The target is a DUF2147 domain-containing protein from Roseivirga, or possibly one domain of it: MKATFGFGTIFVLSIPNSEIMKAVLTLLFGIIMLLPQEVDKGDVIGNWEGKIEAPGVDLKIVFHITYLNKELGATMDSPSQDAFGLKMDEVKYTEQGLEMTIKQYNGTFKGKAKDGKIIGKWTQGGQTFDLNLTRIKRTGTS

The starting nanobody, numbered sequentially along its chain, is: QVQLVESGGGLVQAGGSLRLSCAASGSISNAFSIGWYRQAPGKQRELVAAIYMGLTTDYADSVKGRFTLSRDNAKNTVYLQMNSLKPEDTAVYYCNVRKGGSYWGQGTQVTVSS

Co-folded model of the target and the binder:
Amino acid sequence: MKATFGFGTIFVLSIPNSEIMKAVLTLLFGIIMLLPQEVDKGDVIGNWEGKIEAPGVDLKIVFHITYLNKELGATMDSPSQDAFGLKMDEVKYTEQGLEMTIKQYNGTFKGKAKDGKIIGKWTQGGQTFDLNLTRIKRTGTS
Amino acid sequence: QVQLVESGGGLVQAGGSLRLSCAASGSISNAFSIGWYRQAPGKQRELVAAIYMGLTTDYADSVKGRFTLSRDNAKNTVYLQMNSLKPEDTAVYYCNVRKGGSYWGQGTQVTVSS
Repeated sequence: MKATFGFGTIFVLSIPNSEIMKAVLTLLFGIIMLLPQEVDKGDVIGNWEGKIEAPGVDLKIVFHITYLNKELGATMDSPSQDAFGLKMDEVKYTEQGLEMTIKQYNGTFKGKAKDGKIIGKWTQGGQTFDLNLTRIKRTGTS
Repeated sequence: QVQLVESGGGLVQAGGSLRLSCAASGSISNAFSIGWYRQAPGKQRELVAAIYMGLTTDYADSVKGRFTLSRDNAKNTVYLQMNSLKPEDTAVYYCNVRKGGSYWGQGTQVTVSS
């Protein structure tokens, strides 16, 4: 604590350092426990593939998740349908998991990232399907 | 709940054309899938053509280049244009929509004579 010299204005109160430290640590710990827990966006950044198993068809799905200018973004591919680079309108990653939406098709992905996988579901048109994602390793050149 | 009614089936000579229609009682916009299936006597129902996820149409190999799926969302109607018909295309054709559930029509008979 910096003190200005002068008896009437100096609160160089040598509050015992251990008591101040305990109070500060307790307050800081309490504040930290009240703050939302941050997630590591590295859990979801990258290229991911999975498959929607619908009756009569399997649809390969690829997500390309990026973090640019402090904003998560993503594109979706459906290679068996020759659809590539479909921009997701919203991408959120919180304690509740990853959520990505594409409003043009009324489609939503929700999943939980754990151990290099994202276990999730695709919902569209009131239908919900499992969509479990594994990370794609870059092939060939870089 | 969506009700589907197919029409446009009939008897046609090989090489001919037919256009099937499927009228839906409700909106088919943003459905997960919209498509046509067929079932020949003694066989399993098989995919003919479908749109999944609102993306491009998937066709069975046996109909590629001959059949075209289309839709008119304003009329809640799905179409199957069938050209260059073959006797092997003889079947009952069913419309299917997956939106809030899976819905089937009652089917329309297509018979292709030699």

Every structure and every effect on binding described here is a computational prediction, and none has been measured.

Suppose someone swaps in Y52F/T56S, both in the binder's CDR2. Would that be an upgrade for predicted binding? Yes, an upgrade. F52 keeps the tyrosine's contacts with target V57, L59 and Q81 and adds A54, a largely nonpolar patch that plausibly suits a ring without a hydroxyl. S56 still hydrogen-bonds to the backbone of target Q81 and adds a bond through its own backbone. Framework residues Y37 and L47 now reach target P55 and G56, while binder N30, F32 and K99 give up contacts. Neither mutation can claim the credit alone, and both pass into the incumbent, the best design so far.

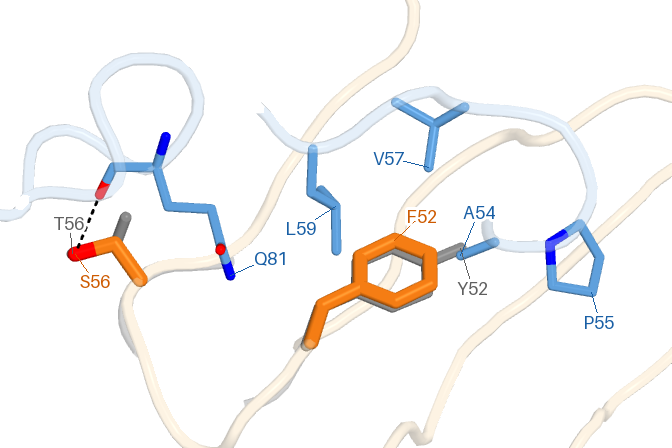
Y52F/T56S beside target A54, P55, V57, L59 and Q81, with old side chains gray, new ones orange and target residues blue. These views use one predicted model apiece and draw its polar contacts as dashes; the text follows the consensus of the predictions, so the two can differ.

Does F32H/L55V, in CDR1 and CDR2, favour binding in the model or disfavour it? It disfavours it strongly, and no reliable complex emerges. In the incumbent, F32 lies against target Q124, Q127 and F129, and L55 against target Q81, A83, L86 and Y105. Histidine is more polar and valine shorter, so either could weaken a hydrophobic contact. The pair is discarded.

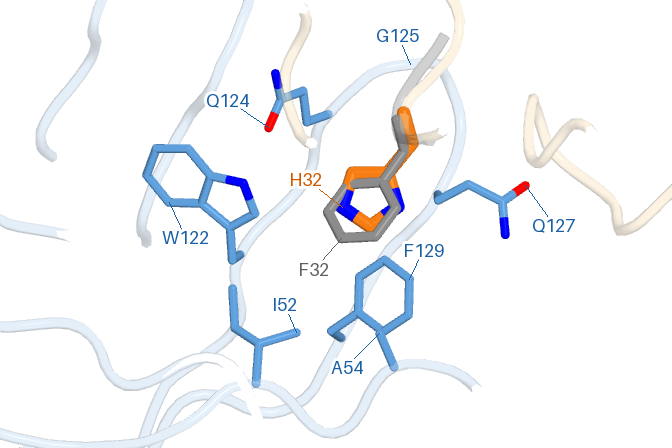
F32H overlaid on the incumbent's pose, near target A54, Q124, Q127 and F129.

Is predicted binding diminished in the F52L/G54A/R98E variant, which alters CDR2 and CDR3? No, it is about the same, although the binder docks differently. Binder residue 52 leaves target A54, V57 and L59 for Y105 and Q124. E98 meets target L86 and hydrogen-bonds to Y105, whereas the arginine lay against P55 and Q127. The binder's new A54 only grazes the target. With the whole pose changed, this step says little about any one position, and the incumbent stays.

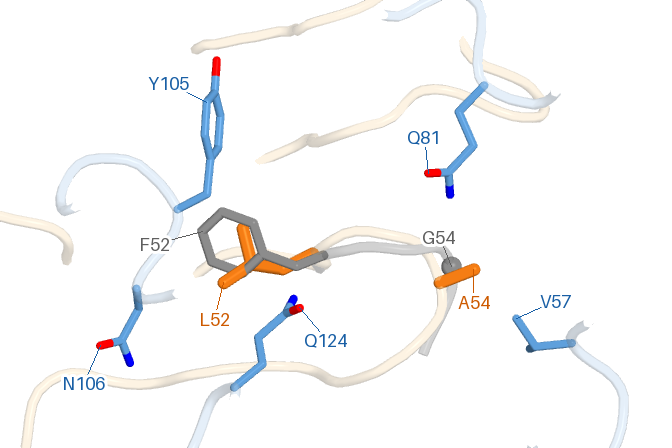
F52L/G54A with the earlier binder overlaid on the variant's pose, near target V57, Q81, Y105 and Q124.

Would S56L alone be an upgrade for modelled binding? No, a steep downgrade, with no dependable placement of the binder. The serine hydrogen-bonds to the backbone of Q81, in a target loop. Leucine has no hydroxyl to offer and is considerably bulkier, which suggests that this spot prefers something small and polar. S56 remains.

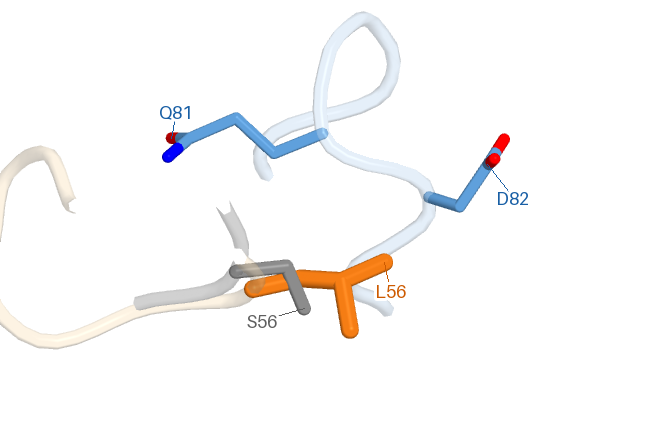
S56L beside target Q81 and D82.

Is K99Q, in CDR3, predicted to favour binding or disfavour it? Neither, it seems. Lysine and glutamine both just brush target G125 and Q127, so the positive charge appears to contribute little. The mutation is not kept.

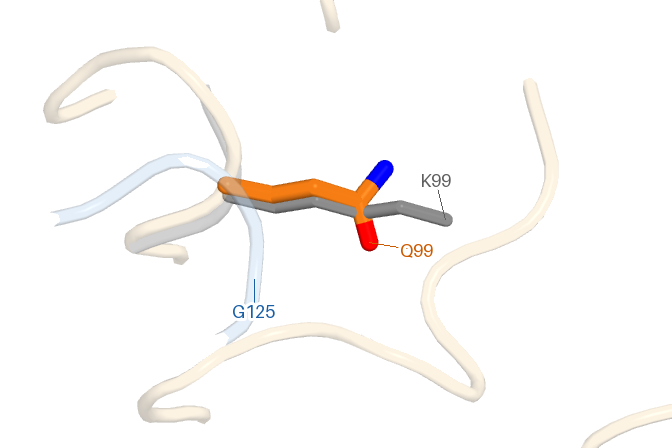
K99Q beside target G125.

Is computed binding diminished by F32L/L55I/S56E? Yes, greatly, and the model cannot settle on a complex. The mutations remove the aromatic ring beside target F129, reshape the side chain against target L86 and Y105, and put a long acidic residue where serine bonded to target Q81. Any of these could be responsible, and none is retained.

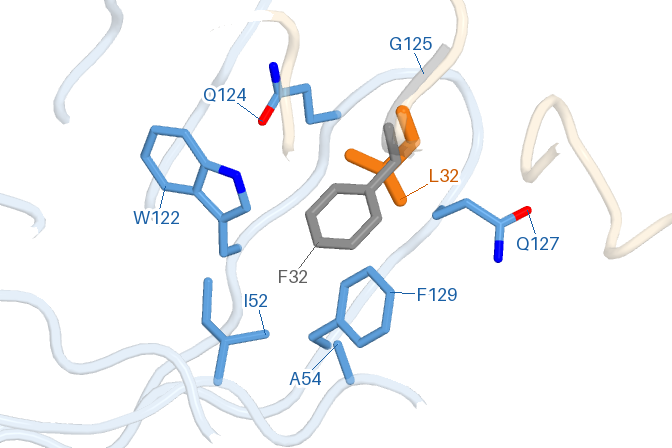
F32L overlaid on the incumbent's pose, near target Q124, Q127 and F129.

Suppose the binder takes N30P/S56T. Would the prediction show an upgrade? No, a major downgrade, leaving the pose uncertain. N30, in CDR1, only skims target G125, while threonine at 56 already bonded to target Q81 in the starting design. Suspicion therefore leans toward the proline, which could restrict the shape of CDR1, but this step does not isolate it. The incumbent holds.

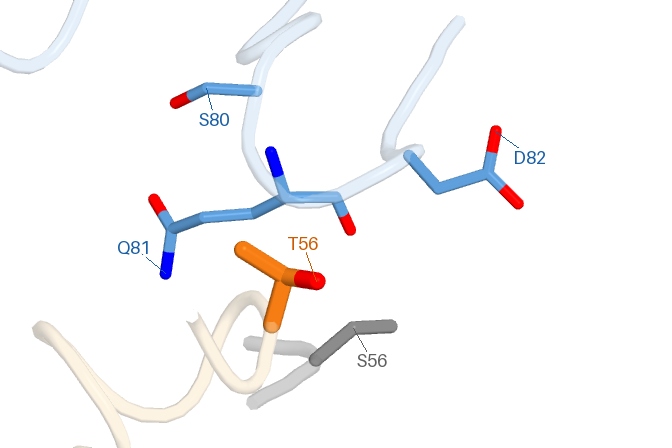
S56T overlaid on the incumbent's pose, near target S80, Q81 and D82.

Does S56M favour or disfavour predicted binding? It disfavours it heavily. Methionine makes only glancing contact with target Q81 and D82, and the serine's hydrogen bonds to Q81 are gone. Binder L47 also loses touch with target G56. As with leucine, a larger nonpolar side chain seems a poor substitute for a compact hydrogen-bonding one, so serine stays.

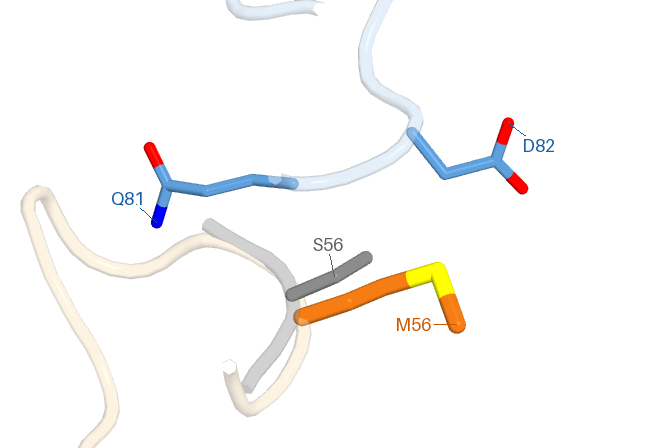
S56M beside target Q81 and D82.

Is modelled binding diminished in the K99T variant? No, it is essentially unchanged. Threonine keeps a faint contact with target G125 and loses the equally faint one with Q127. This side chain again appears to matter little, and the incumbent keeps its lysine.

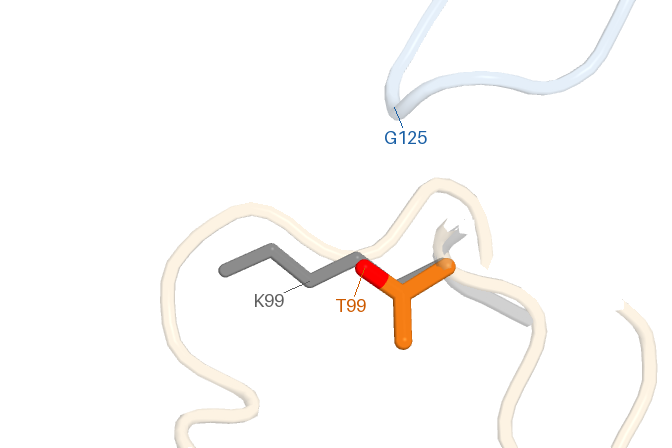
K99T beside target G125.

Would A31T/L55N/G100P, with a mutation in each CDR, be an upgrade for computed binding? No, a severe downgrade, with no trustworthy docking. Binder A31 has no consistent contact to lose, but the other positions do. Asparagine puts a polar amide where leucine met target A83, L86 and Y105. Proline lacks an amide hydrogen and constrains the chain, which could disrupt the backbone hydrogen bond between binder G100 and target G125. The blame cannot be divided, and all are dropped.

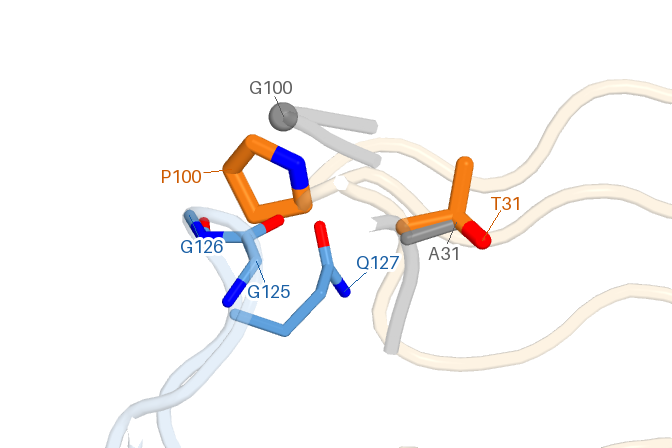
G100P/A31T overlaid on the incumbent's pose, near target G125, G126 and Q127.

Does rewriting part of CDR2 as G54R/L55I/S56D favour binding in the model or disfavour it? Neither, apparently. Where glycine hardly reached the target, R54 rests on Y105 and hydrogen-bonds to the backbones of Q104 and Y105. Binder D58 also gains a bond to target S80. In exchange, I55 holds target L86 and Y105 but lets go of Q81 and A83, and D56 keeps only the bond from its own backbone to Q81. Binder F32, L47 and M53 shed contacts too. Gains and losses may simply cancel, and the incumbent is unchanged.

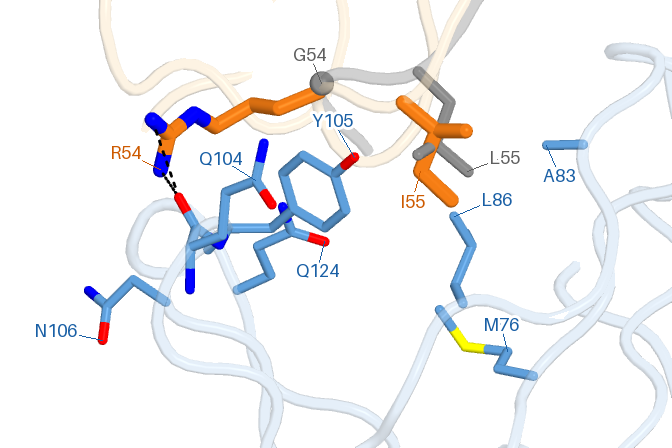
L55I/G54R among target A83, L86, Q104 and Y105.

Is predicted binding diminished by G100D, in CDR3? No, it stays roughly level. The hydrogen bond to target G125 runs from backbone to backbone, so aspartate can make it just as glycine does. The backbone of binder K99 gains a bond to target Q127, without evident benefit. Position 100 can thus accept a side chain, though glycine is what carries forward.

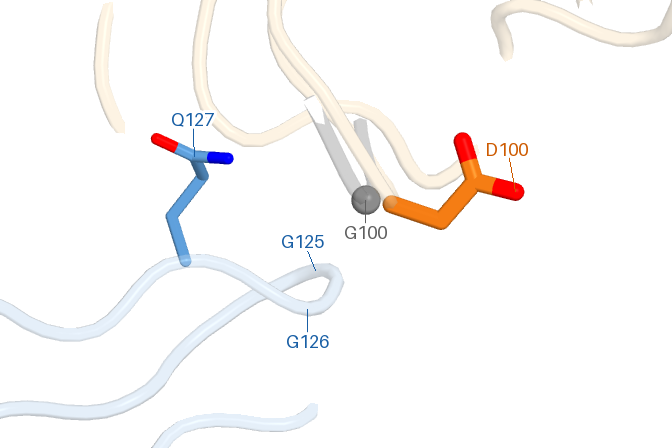
G100D beside target G125, G126 and Q127.

Suppose someone introduces L55A by itself. Would that be an upgrade for expected binding? No, a large downgrade, and the binder has no convincing position on the target. Leucine spans target Q81, A83, L86 and Y105, and a lone methyl group probably cannot fill that space. This step isolates the need for a substantial side chain at 55, and leucine is retained.

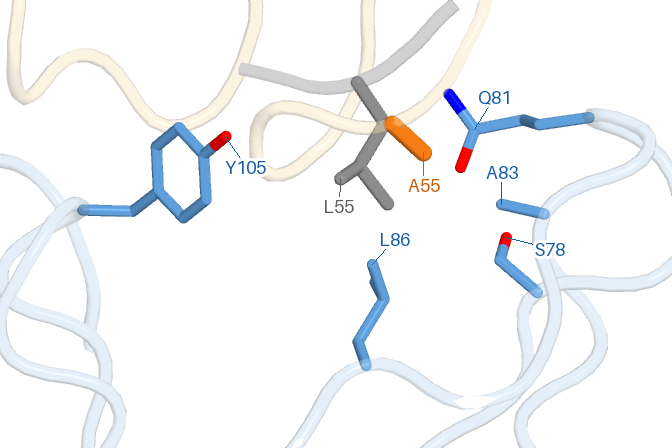
L55A among target S78, Q81, A83, L86 and Y105.

Does D58N/K99T/S102N, spread over CDR2 and CDR3, favour predicted binding or disfavour it? It favours it, though the contacts do not show why. N58 lightly touches target V57, L59 and S80, as the aspartate did, and now Q81 as well. T99 only brushes target G125, and binder residue 102 has no stable contact in either form. Since K99T alone made no clear difference, the gain probably involves the other mutations or the combination. All three join the incumbent.

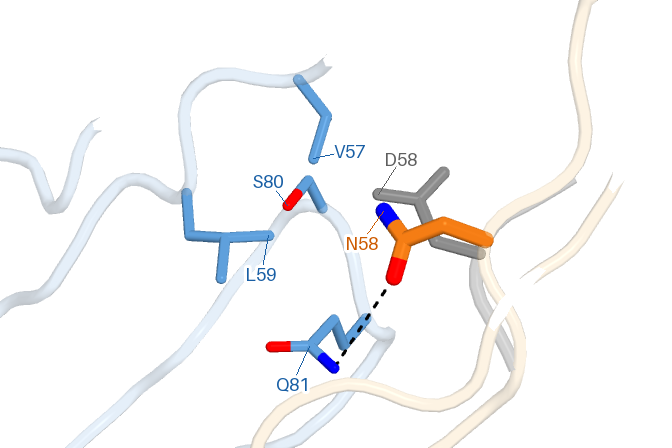
D58N beside target V57, L59, S80 and Q81.

Is computed binding diminished in the G54Q variant, in CDR2? No, it is enhanced. Glycine scarcely meets target Y105 and Q124, whereas glutamine lies against Y105 and hydrogen-bonds to its backbone. That seems to outweigh the loss of the bond from binder S56's backbone to target Q81. Arginine made similar contacts earlier, where its companion mutations may have masked a benefit. Q54 becomes part of the incumbent.

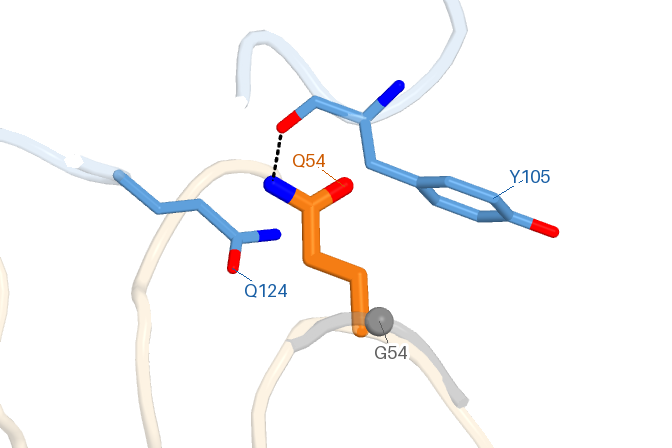
G54Q beside target Y105 and Q124.

Would swapping in F52E be an upgrade for modelled binding? No, a sharp downgrade. Glutamate still touches target L59 but loses A54 and V57, and the binder's framework slips, with Y37 leaving target P55 and L47 leaving G56. New hydrogen bonds to target Q81 and G56 do not make up for this. The likely cost is a charged group on a hydrophobic patch that the ring used to cover. F52 stays.

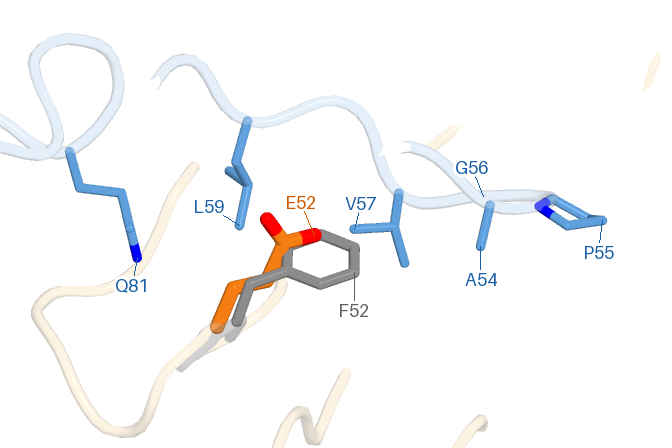
F52E among target A54, P55, V57, L59 and Q81.

Is R98V, in CDR3, expected to favour binding or disfavour it? It favours it. Valine keeps the arginine's contacts with target P55 and Q127 while giving up a hydrogen bond to Q127. Next door, binder T99 gains a bond to the backbone of target G125, although binder F32 loses Q127 and L47 loses G56 and V57. Perhaps a compact nonpolar side chain sits more easily against the proline and lets CDR3 settle. V98 enters the incumbent.

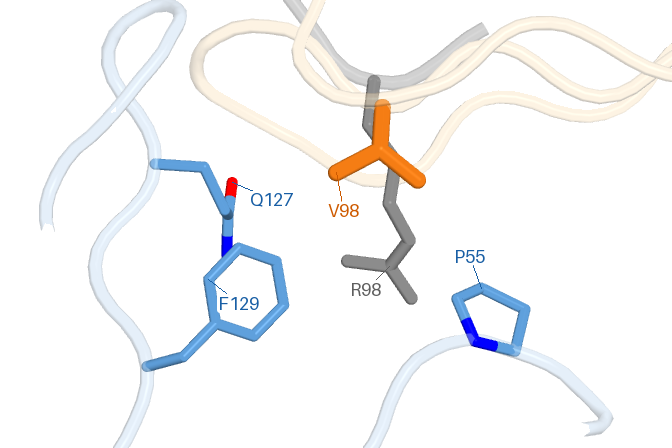
R98V beside target P55, Q127 and F129.

Is predicted binding diminished by F32S/N96I, in CDR1 and CDR3? Yes, substantially. S32 still reaches target Q124 but no longer F129, and binder V98 loses its contact with target P55. Residue 96 of the binder only grazes P55, whether asparagine or isoleucine. The lost aromatic contact is the more obvious suspect, but the mutations are not tested separately, and both are set aside.

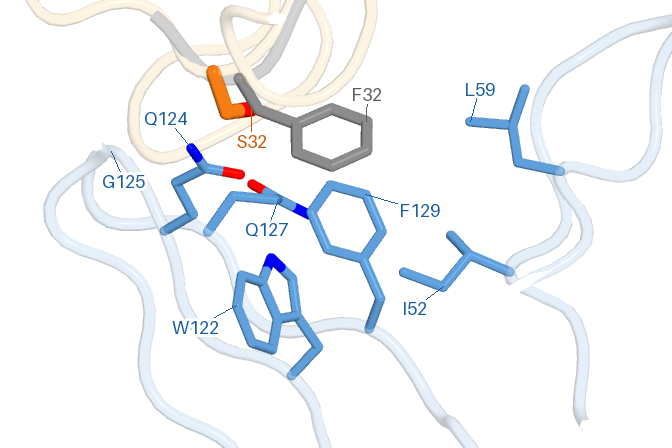
F32S among target W122, Q124, Q127 and F129.

The best design overall carries Y52F/G54Q/T56S/D58N/R98V/K99T/S102N. It has a confidently modelled interface and is predicted to bind far better than the starting nanobody.

Its sequence is: QVQLVESGGGLVQAGGSLRLSCAASGSISNAFSIGWYRQAPGKQRELVAAIFMQLSTNYADSVKGRFTLSRDNAKNTVYLQMNSLKPEDTAVYYCNVVTGGNYWGQGTQVTVSS

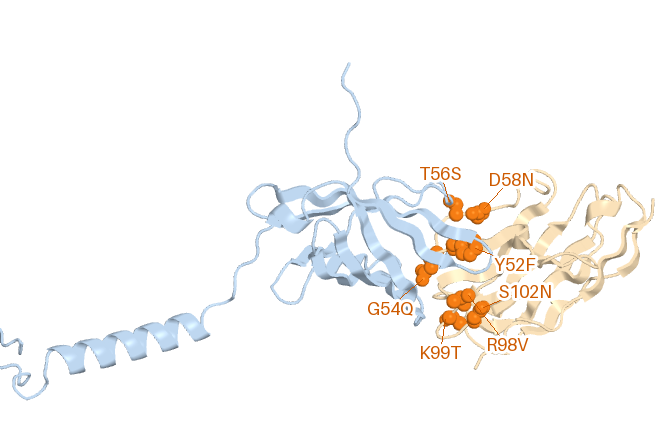
The whole final complex, with the target pale blue, the binder pale orange and side chains that differ from the start as orange spheres.

For this target, the predictions favour a hydrophobic CDR2 core edged with hydrogen bonds to the target's backbone. Binder M53 sits among target I52, L59, I61, M76 and W122 and looks central, although it is never varied. Around it, the preference is for phenylalanine at 52 over target A54, V57 and L59, and leucine at 55 against target A83, L86 and Y105. Position 54 benefits from a glutamine that reaches the backbone of target Y105, and 56 suits a small polar residue, such as serine, beside target Q81.

Outside CDR2, the models favour keeping F32 against target F129, since every variant that replaces it fares much worse, though always alongside other mutations. Target P55 is met by framework Y37 and a compact valine at 98. Binder residues 99 to 101 hydrogen-bond to target G125 and Q127, with some freedom of side chain at 99 and 100. The predictions argue against glutamate at 52, alanine at 55 and bulky nonpolar residues at 56, and more tentatively against proline at 30 or 100.